Q: The target is a D-isomer specific 2-hydroxyacid dehydrogenase catalytic domain-containing protein from Oceanospirillaceae, possibly just one domain of it: MHQQTHIALSPTLPPEFAGPLAMLGHLTVACREVTNGTRVYACTAEDLVDENLISRLPSSLELIAIAGSETAHVDLEAARARGIKVSNIPLAARDTALSLKANIAAFIDRGFPLNGVRAPEQDNL

The starting design is a 79-residue minibinder: HMSTGELEALERRLERRWAELVRAYEKLWNKYMKLYRSGLSEGEKMPTYERLARQYQAVLNDESEVDGQLFETQRRLAQ

Structure prediction before any mutation:
């Protein structure tokens, strides 16, 4: 039995990014919350993915997939603290929608994305 | 029990339906982005967000159904 991956889309995600993702799993739109059981949250630079948002993500959430190159809108340390991986799209990418799809597909296939973004390592506390 | 010709016709109908759903998503996205970028307060936006959320989800559910039907149709055609 093949278990379907649940992917939440930020409502800011344009249709050219969203359409290709339908082939990867079950899509929801997170206008308010990311539903329980969701493993991937796809977002854009329009979203503020701060500590507050990250704290509300379900325990099942494993990947924040950014539809773009910028990462400043994502609290990378908060994501790391919860074991959530982050991916972006390189500036040189010619087909950004396919790049987002590939990042998520790699995560589904092997457990970590293409184009992973790393938070700074925690200093000695 | 569908013939090859019936399966091909179904595939074409499903592809047209898929294109319609993509366009419906785009219309909802345009409405959402206008509201999102507006200067309205969160309270002023929330009733419309809730309505759009239901409409988005309906489109996505239909897309998921069409995708599943296309996969099965294409699998049968490949036999």
């Amino acid at each position: 039995m093949h278990q379907q991956t649940h992917i939440a889309l930020s409502p800011t995600l344009p249709p050219e990014f969203a359409g290709p993702l339908a082939m990867l799993g079950h899509l929801t739109v997170a206008c308010r919350e990311v539903t329980n059981g969701t493993r991937v949250y796809a977002c854009t630079a329009e979203d503020l993915v701060d500590e507050n948002l990250i704290s509300r993500l379900p325990s099942s959430l494993e990947l924040i997939a950014i539809a773009g190159s910028e990462t400043a809108h994502v609290d990378l340390e908060a994501a790391r603290a919860r074991g959530i991986k982050v991916s972006n799209i390189p500036l040189a990418a010619r087909d950004t929608a396919l790049s987002l799809k590939a990042n998520i597909a790699a995560f589904i296939d092997r457990g970590f994305p293409l184009n992973g973004v790393r938070a700074p390592e925690q200093d000695n506390l | 029990h569908m013939s090859t010709g019936e399966l091909e016709a179904l595939e074409r109908r499903l592809e047209r339906r898929w294109a319609e759903l993509v366009r419906a998503y785009e219309k909802l996205w345009n409405k959402y982005m206008k509201l999102y970028r507006s200067g309205l307060s969160e309270g002023e936006k929330m009733p419309t967000y809730e309505r759009l959320a239901r409409q988005y989800q309906a489109v996505l559910n239909d897309e998921s159904e069409v995708d599943g039907q296309l996969f099965e149709t294409q699998r049968r055609l490949a036999q």

How does it sit on the target?

A: It lies against it with two helices. On helix 1, binder Tyr25, Trp29 and Tyr32 cover the target's Pro11 to Pro15 stretch, and binder Arg37 forms a salt bridge with target Glu46. On helix 2, binder Gln57 and Leu60 rest on the target strand from Leu27 to Val29, while binder Glu50 pairs with target Arg32. All structures and binding changes here are computed predictions, not laboratory measurements.

Q: What does Tyr56Met do on the binder's helix 2?

A: It ranks better and becomes the current lead. The tyrosine hydrogen-bonds to the backbone of target Pro11 and lies against Pro11, Val29 and Cys31, whereas methionine only grazes the first two. However, binder Trp29 and Gln57 gain hydrogen bonds to the target backbone, so a slimmer side chain may let its neighbors settle.

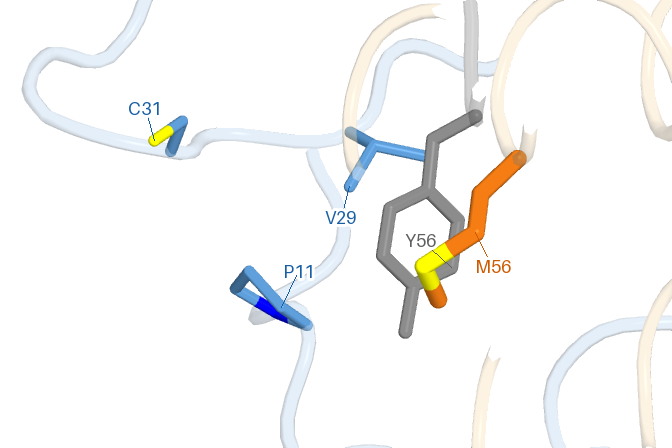
Tyr56Met near target Pro11, Val29 and Cys31, with the old side chain gray, the new one orange and target residues blue. The close-ups each come from a single predicted structure, whose polar contacts are dashed; some don't hold up in repeat predictions, and the text doesn't count them.

Q: And Glu63Met, further along that helix?

A: The mutation is predicted to be helpful and is kept. Both side chains just brush target Gly19, but binder Leu60 now reaches target Leu9. An uncharged residue plausibly suits this largely nonpolar patch better.

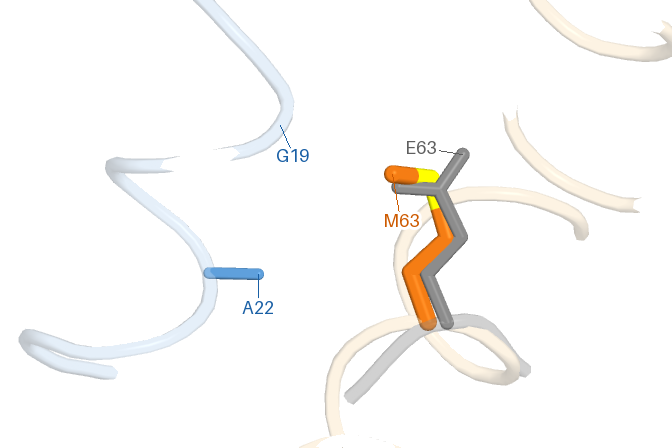
Glu63Met beside target Gly19 and Ala22.

Q: How does Met33Lys fare on helix 1?

A: It comes out behind in the prediction, so Met33 stays. Lysine trades packing against target Thr12 and Glu46 for a salt bridge to Glu46, while binder Arg37 loses its own. The two positive charges may be competing for one partner.

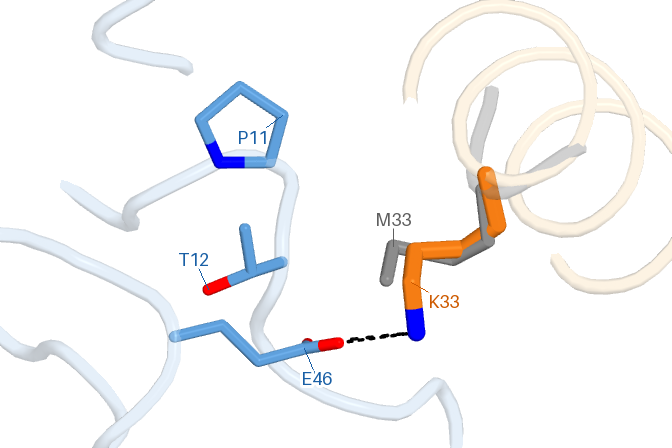
Met33Lys with target Pro11, Thr12 and Glu46.

Q: What about Met46Ile with Gln57Tyr, both on helix 2?

A: This variant ranks far worse and is dropped. In the current lead, Met46 rests on target Arg32, and Gln57 hydrogen-bonds to the backbone of target Leu27 and Val29. The variant cannot be placed reliably, so its contacts are unknown. Tyrosine could not copy the glutamine amide's paired bonds, but either mutation may contribute.

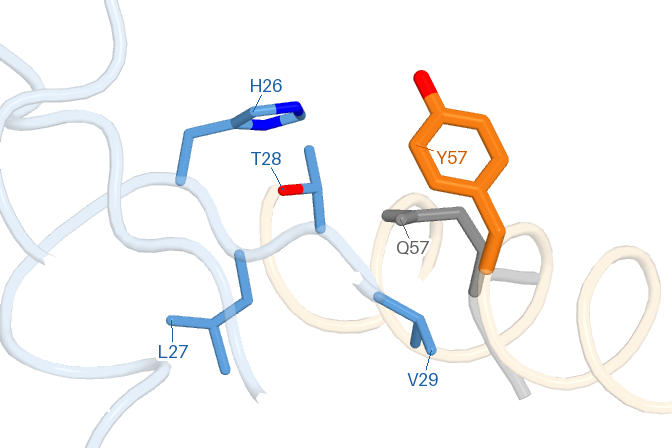
Gln57Tyr near target His26, Leu27, Thr28 and Val29.

Q: And Met46Gln with Tyr49Leu, on the same helix?

A: Together they are computed to be favorable, and both carry forward. Glutamine keeps the contact with target Arg32, while leucine touches target Cys31 more lightly than tyrosine does. Binder Tyr32 now meets that cysteine, and binder Gln57 packs against target Val29. The gain may lie in this repacking, though neither mutation can be credited alone.

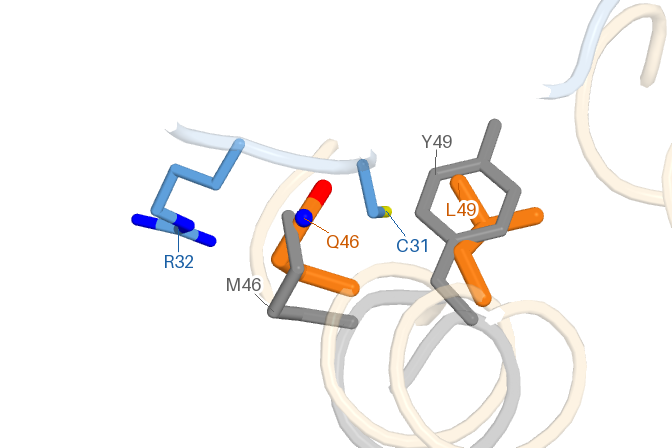
Met46Gln and Tyr49Leu beside target Cys31 and Arg32.

Q: What happens with Trp18His on helix 1 plus Gln46Met?

A: The pair comes out ahead in the prediction and gives the new current lead. Histidine has no stable contact where tryptophan leans on target Gly19, and the restored methionine only skims target Cys31 and Arg32. Packing elsewhere shows both gains and losses, so the contacts don't explain the improvement.

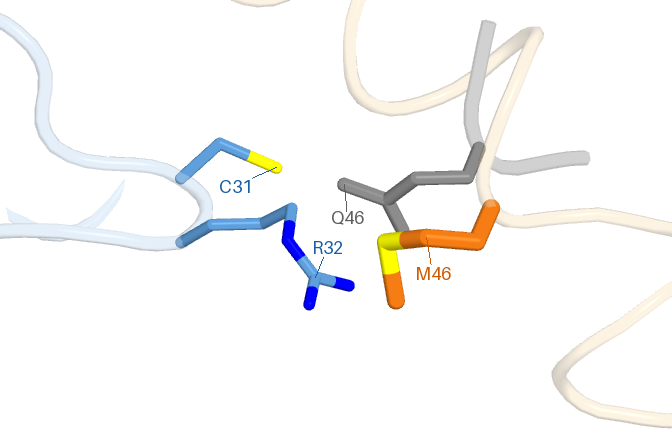
Gln46Met near target Cys31 and Arg32.

Q: How about Asp67Gly on helix 2?

A: It ranks better and joins the current lead. Aspartate has no lasting partner, while glycine sits just within reach of target Ala22 and Met23. Binder His18 now packs against target Gly19 and hydrogen-bonds to its backbone, although binder Trp29 and Tyr36 each lose a hydrogen bond. Glycine usually destabilizes a helix, but here it may let the target come closer.

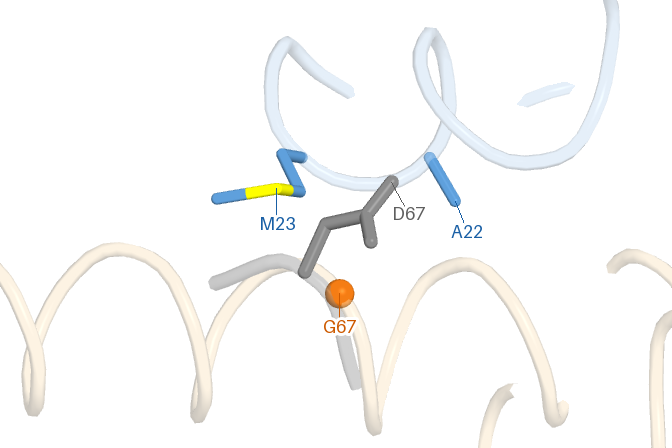
Asp67Gly near target Ala22 and Met23, with the old binder laid onto the new pose.

Q: What does Gly67Leu do at that spot?

A: Leucine is predicted to be harmful, so glycine stays. It adds only a faint touch on target Gly19, and binder His18 loses its hold on that residue. The Trp29 and Tyr36 bonds return, apparently without compensating.

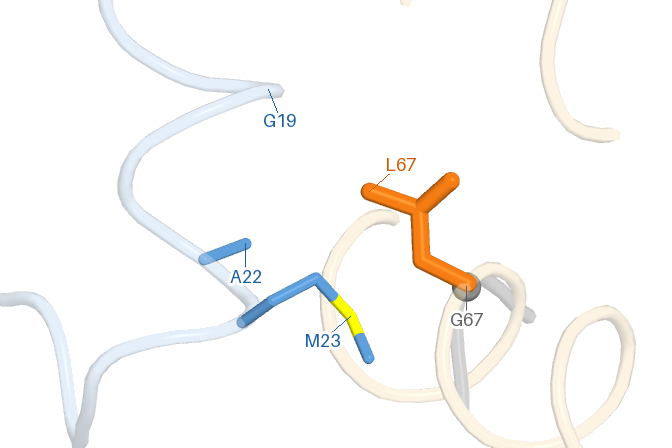
Gly67Leu near target Gly19, Ala22 and Met23, with the old binder laid onto the new pose.

Q: And Met56Leu with Met63Phe, both on helix 2?

A: They come out far behind in the prediction, and neither is kept. Leucine preserves the contact with target Val29. Met63, which by now lies against target Ala18 and Ala22, gives way to a ring on target Gly19, and binder His18 and Ser64 lose their bonds to the target backbone. Crowding by the ring is plausible, but its effect isn't isolated.

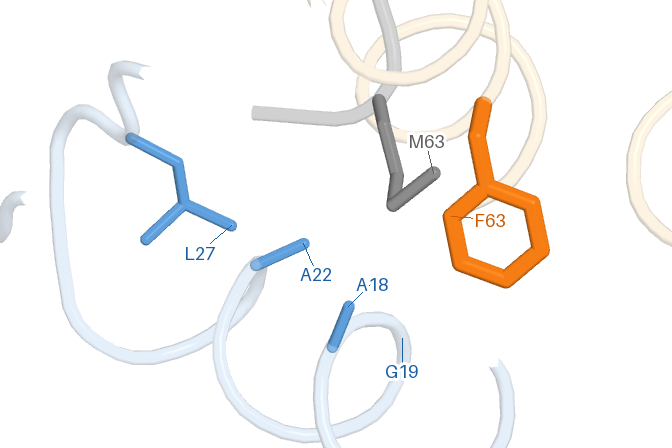
Met63Phe among target Ala18, Gly19, Ala22 and Leu27.

Q: What about Leu70Phe, toward the end of helix 2?

A: It is computed to be strongly unfavorable and is discarded. Leucine grazes target Met23, while phenylalanine finds no steady contact, and binder Met63 comes off target Ala22. These small shifts don't readily account for so large a drop.

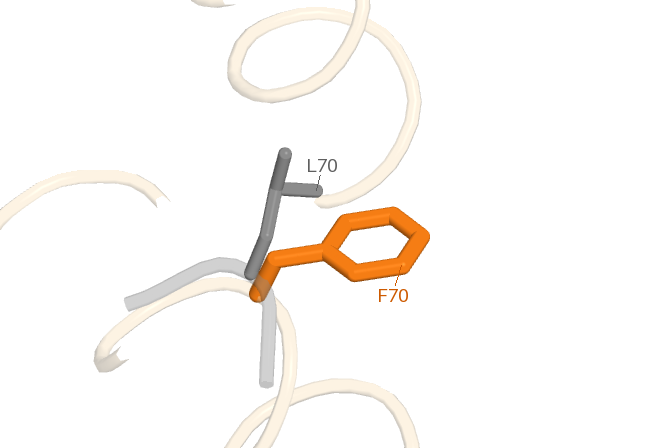
Leu70Phe, with the old binder laid onto the new pose and no target residue close enough to draw.

Q: How does Glu26Gly fare on helix 1?

A: It ranks about the same, leaving the current lead unchanged. Most of the glutamate's packing against target Pro15 disappears, but binder Val22 comes into contact with that proline and may make up for it.

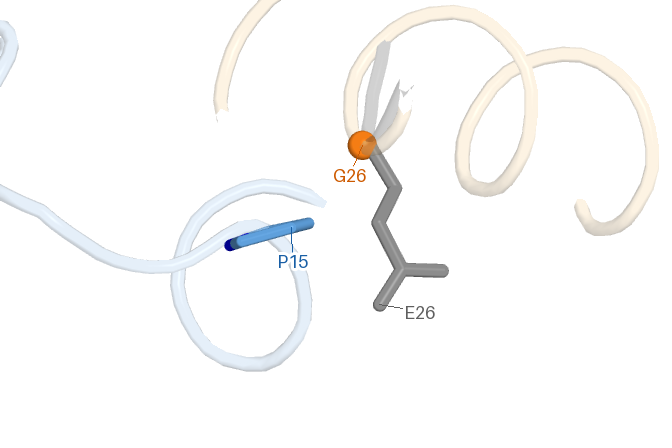
Glu26Gly beside target Pro15.

Q: And Leu60Ile, in the middle of helix 2?

A: That ranks far worse, so leucine remains. Leu60 nestles among target Leu9, Leu27, Thr28 and Val29, while isoleucine keeps only Leu27. Binder His18 and Met63 also lose contacts with the target helix. The two side chains are equal in size, so branching next to the backbone probably gives the wrong shape.

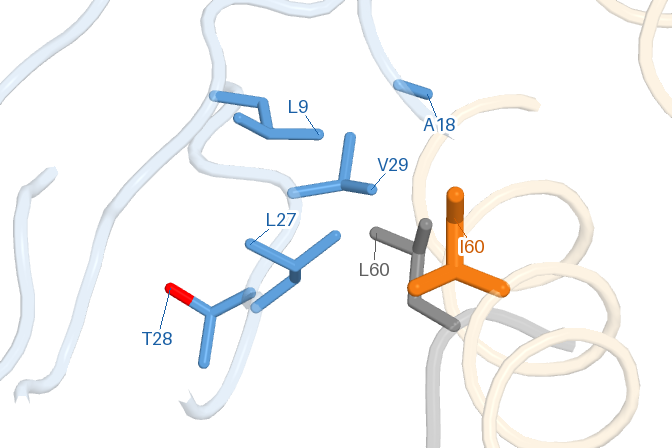
Leu60Ile among target Leu9, Ala18, Leu27, Thr28 and Val29.

Q: What does Ser64Arg do, one turn along?

A: It is predicted to be very harmful and isn't kept. Serine hydrogen-bonds to the backbone of target Leu27. Arginine bonds to target Gln4 instead, and binder His18 parts from target Gly19. A long side chain seems ill suited to a spot so near the target's backbone.

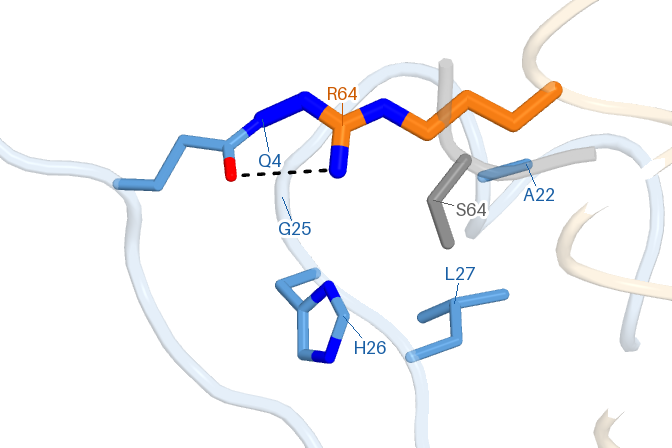
Ser64Arg with target Gln4, Ala22, Gly25, His26 and Leu27.

Q: What about Tyr32Phe on helix 1 with Gln74Arg on helix 2?

A: The variant comes out level in the prediction, so the current lead stands. Phenylalanine covers target Pro11 and Cys31 as tyrosine does. Arginine leans on target Met23 more fully than glutamine, with no evident benefit.

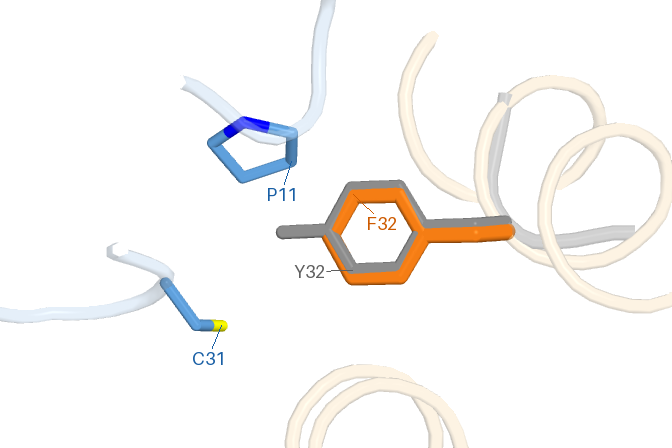
Tyr32Phe against target Pro11 and Cys31.

Q: And Asn61Asp on helix 2?

A: It is predicted to be harmless, but isn't adopted. Asparagine lightly touches target His26 and Leu27, and aspartate makes a hydrogen bond to His26. Such a bond may gain little over those both groups could make with water.

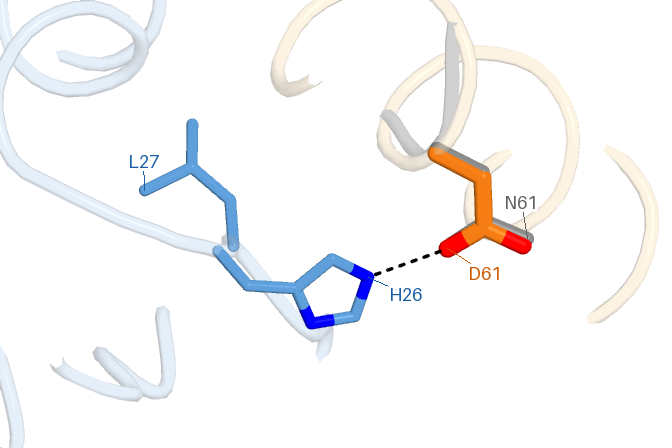
Asn61Asp beside target His26 and Leu27.

Q: How do Met46Ile and Phe71Tyr fare, at opposite ends of helix 2?

A: They are computed to be neutral, and neither carries forward. Isoleucine gives up methionine's glancing contacts with target Cys31 and Arg32, while either ring at 71 rests on target Met23. This hints that Gln57Tyr drives the earlier drop involving Met46Ile, although the surrounding sequence differs.

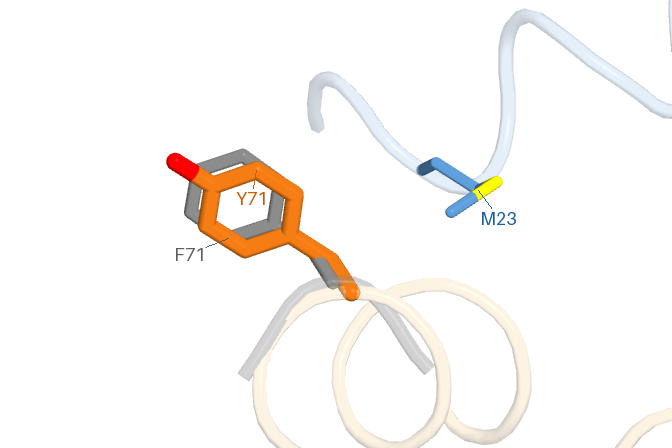
Phe71Tyr against target Met23.

Q: What about Tyr32Phe with Arg37His, both on helix 1?

A: The ranking hardly moves, and the current lead stays. The ring at 32 again keeps target Pro11 and Cys31, suggesting that its hydroxyl is dispensable. Histidine replaces the salt bridge to target Glu46 with a hydrogen bond, which appears to serve about as well.

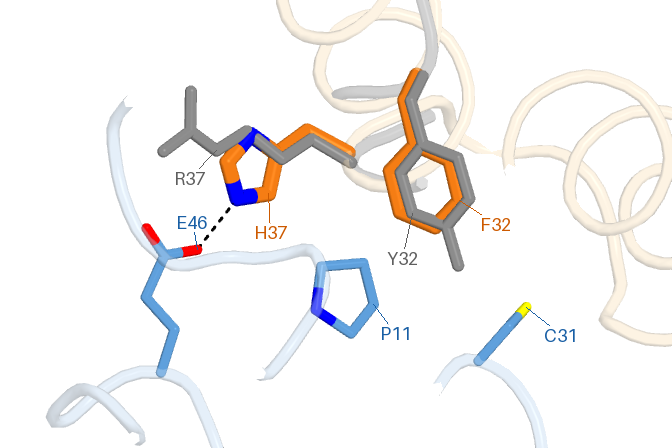
Tyr32Phe and Arg37His with target Pro11, Cys31 and Glu46.

Q: And Gly67Tyr on helix 2?

A: It falls far behind in the prediction, so glycine is retained. Tyrosine packs against target Gly19, Ala22 and Met23, much more contact than glycine offers, yet binder His18 loses Gly19. That His18 contact is also missing with aspartate or leucine at 67, suggesting that these side chains hold the target helix away.

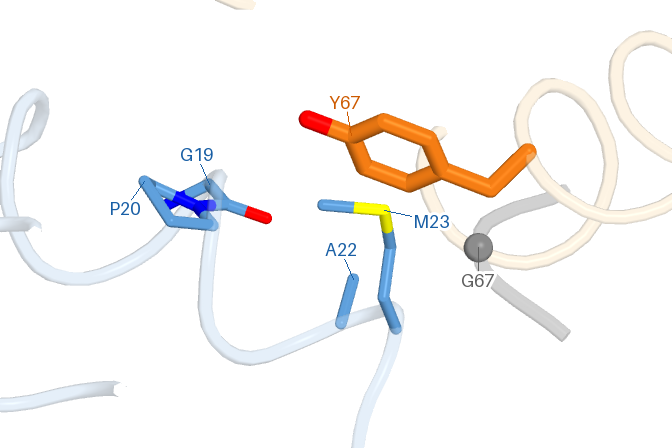
Gly67Tyr against target Gly19, Pro20, Ala22 and Met23.

Q: Which design ranks best overall?

A: The one carrying Trp18His, Tyr49Leu, Tyr56Met, Glu63Met and Asp67Gly, with position 46 back at methionine. It ranks far better than the start, and its interface is predicted with confidence.

Its sequence is: HMSTGELEALERRLERRHAELVRAYEKLWNKYMKLYRSGLSEGEKMPTLERLARQMQAVLNDMSEVGGQLFETQRRLAQ

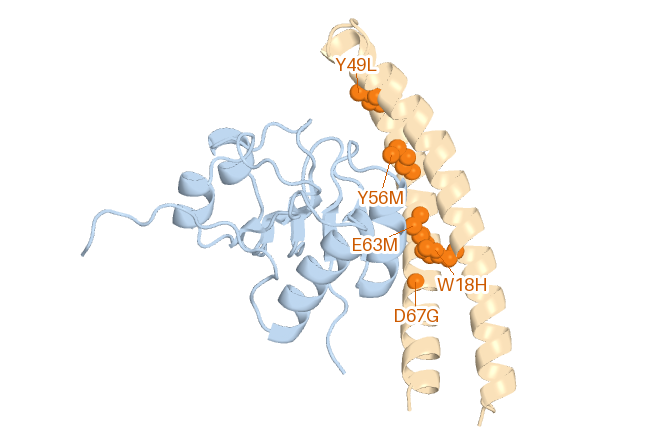
The final complex, with the target pale blue, the binder pale orange and side chains that differ from the start as orange spheres.

Q: What does this target want from a binder?

A: Along the target's Leu27 to Val29 strand, the predictions favor leucine at binder position 60, flanked by side chains that hydrogen-bond to the target backbone: an amide at 57 and a small hydroxyl at 64. Facing the target helix around Gly19, they favor flexible, nonpolar Met63 and glycine at 67, which seems to leave room for binder His18. At 56, methionine is preferred to tyrosine.

On helix 1, binder Tyr25, Trp29 and an aromatic ring at 32 cover the target's proline-rich stretch in the modelled complex, with nonpolar Met33 on target Thr12. Binder Arg37 and Glu50 meet opposite charges, though a hydrogen bond may suffice at 37. Positions 26, 46, 61, 71 and 74 appear to tolerate the changes tried.

The predictions argue against isoleucine at 60, arginine at 64, bulk at 67, phenylalanine at 70 and lysine at 33. Aromatic rings at 57 and 63 are suspect too, though each appears only in a paired variant. Overall, they favor side chains that let the binder lie close to the target's backbone over those that merely add contact.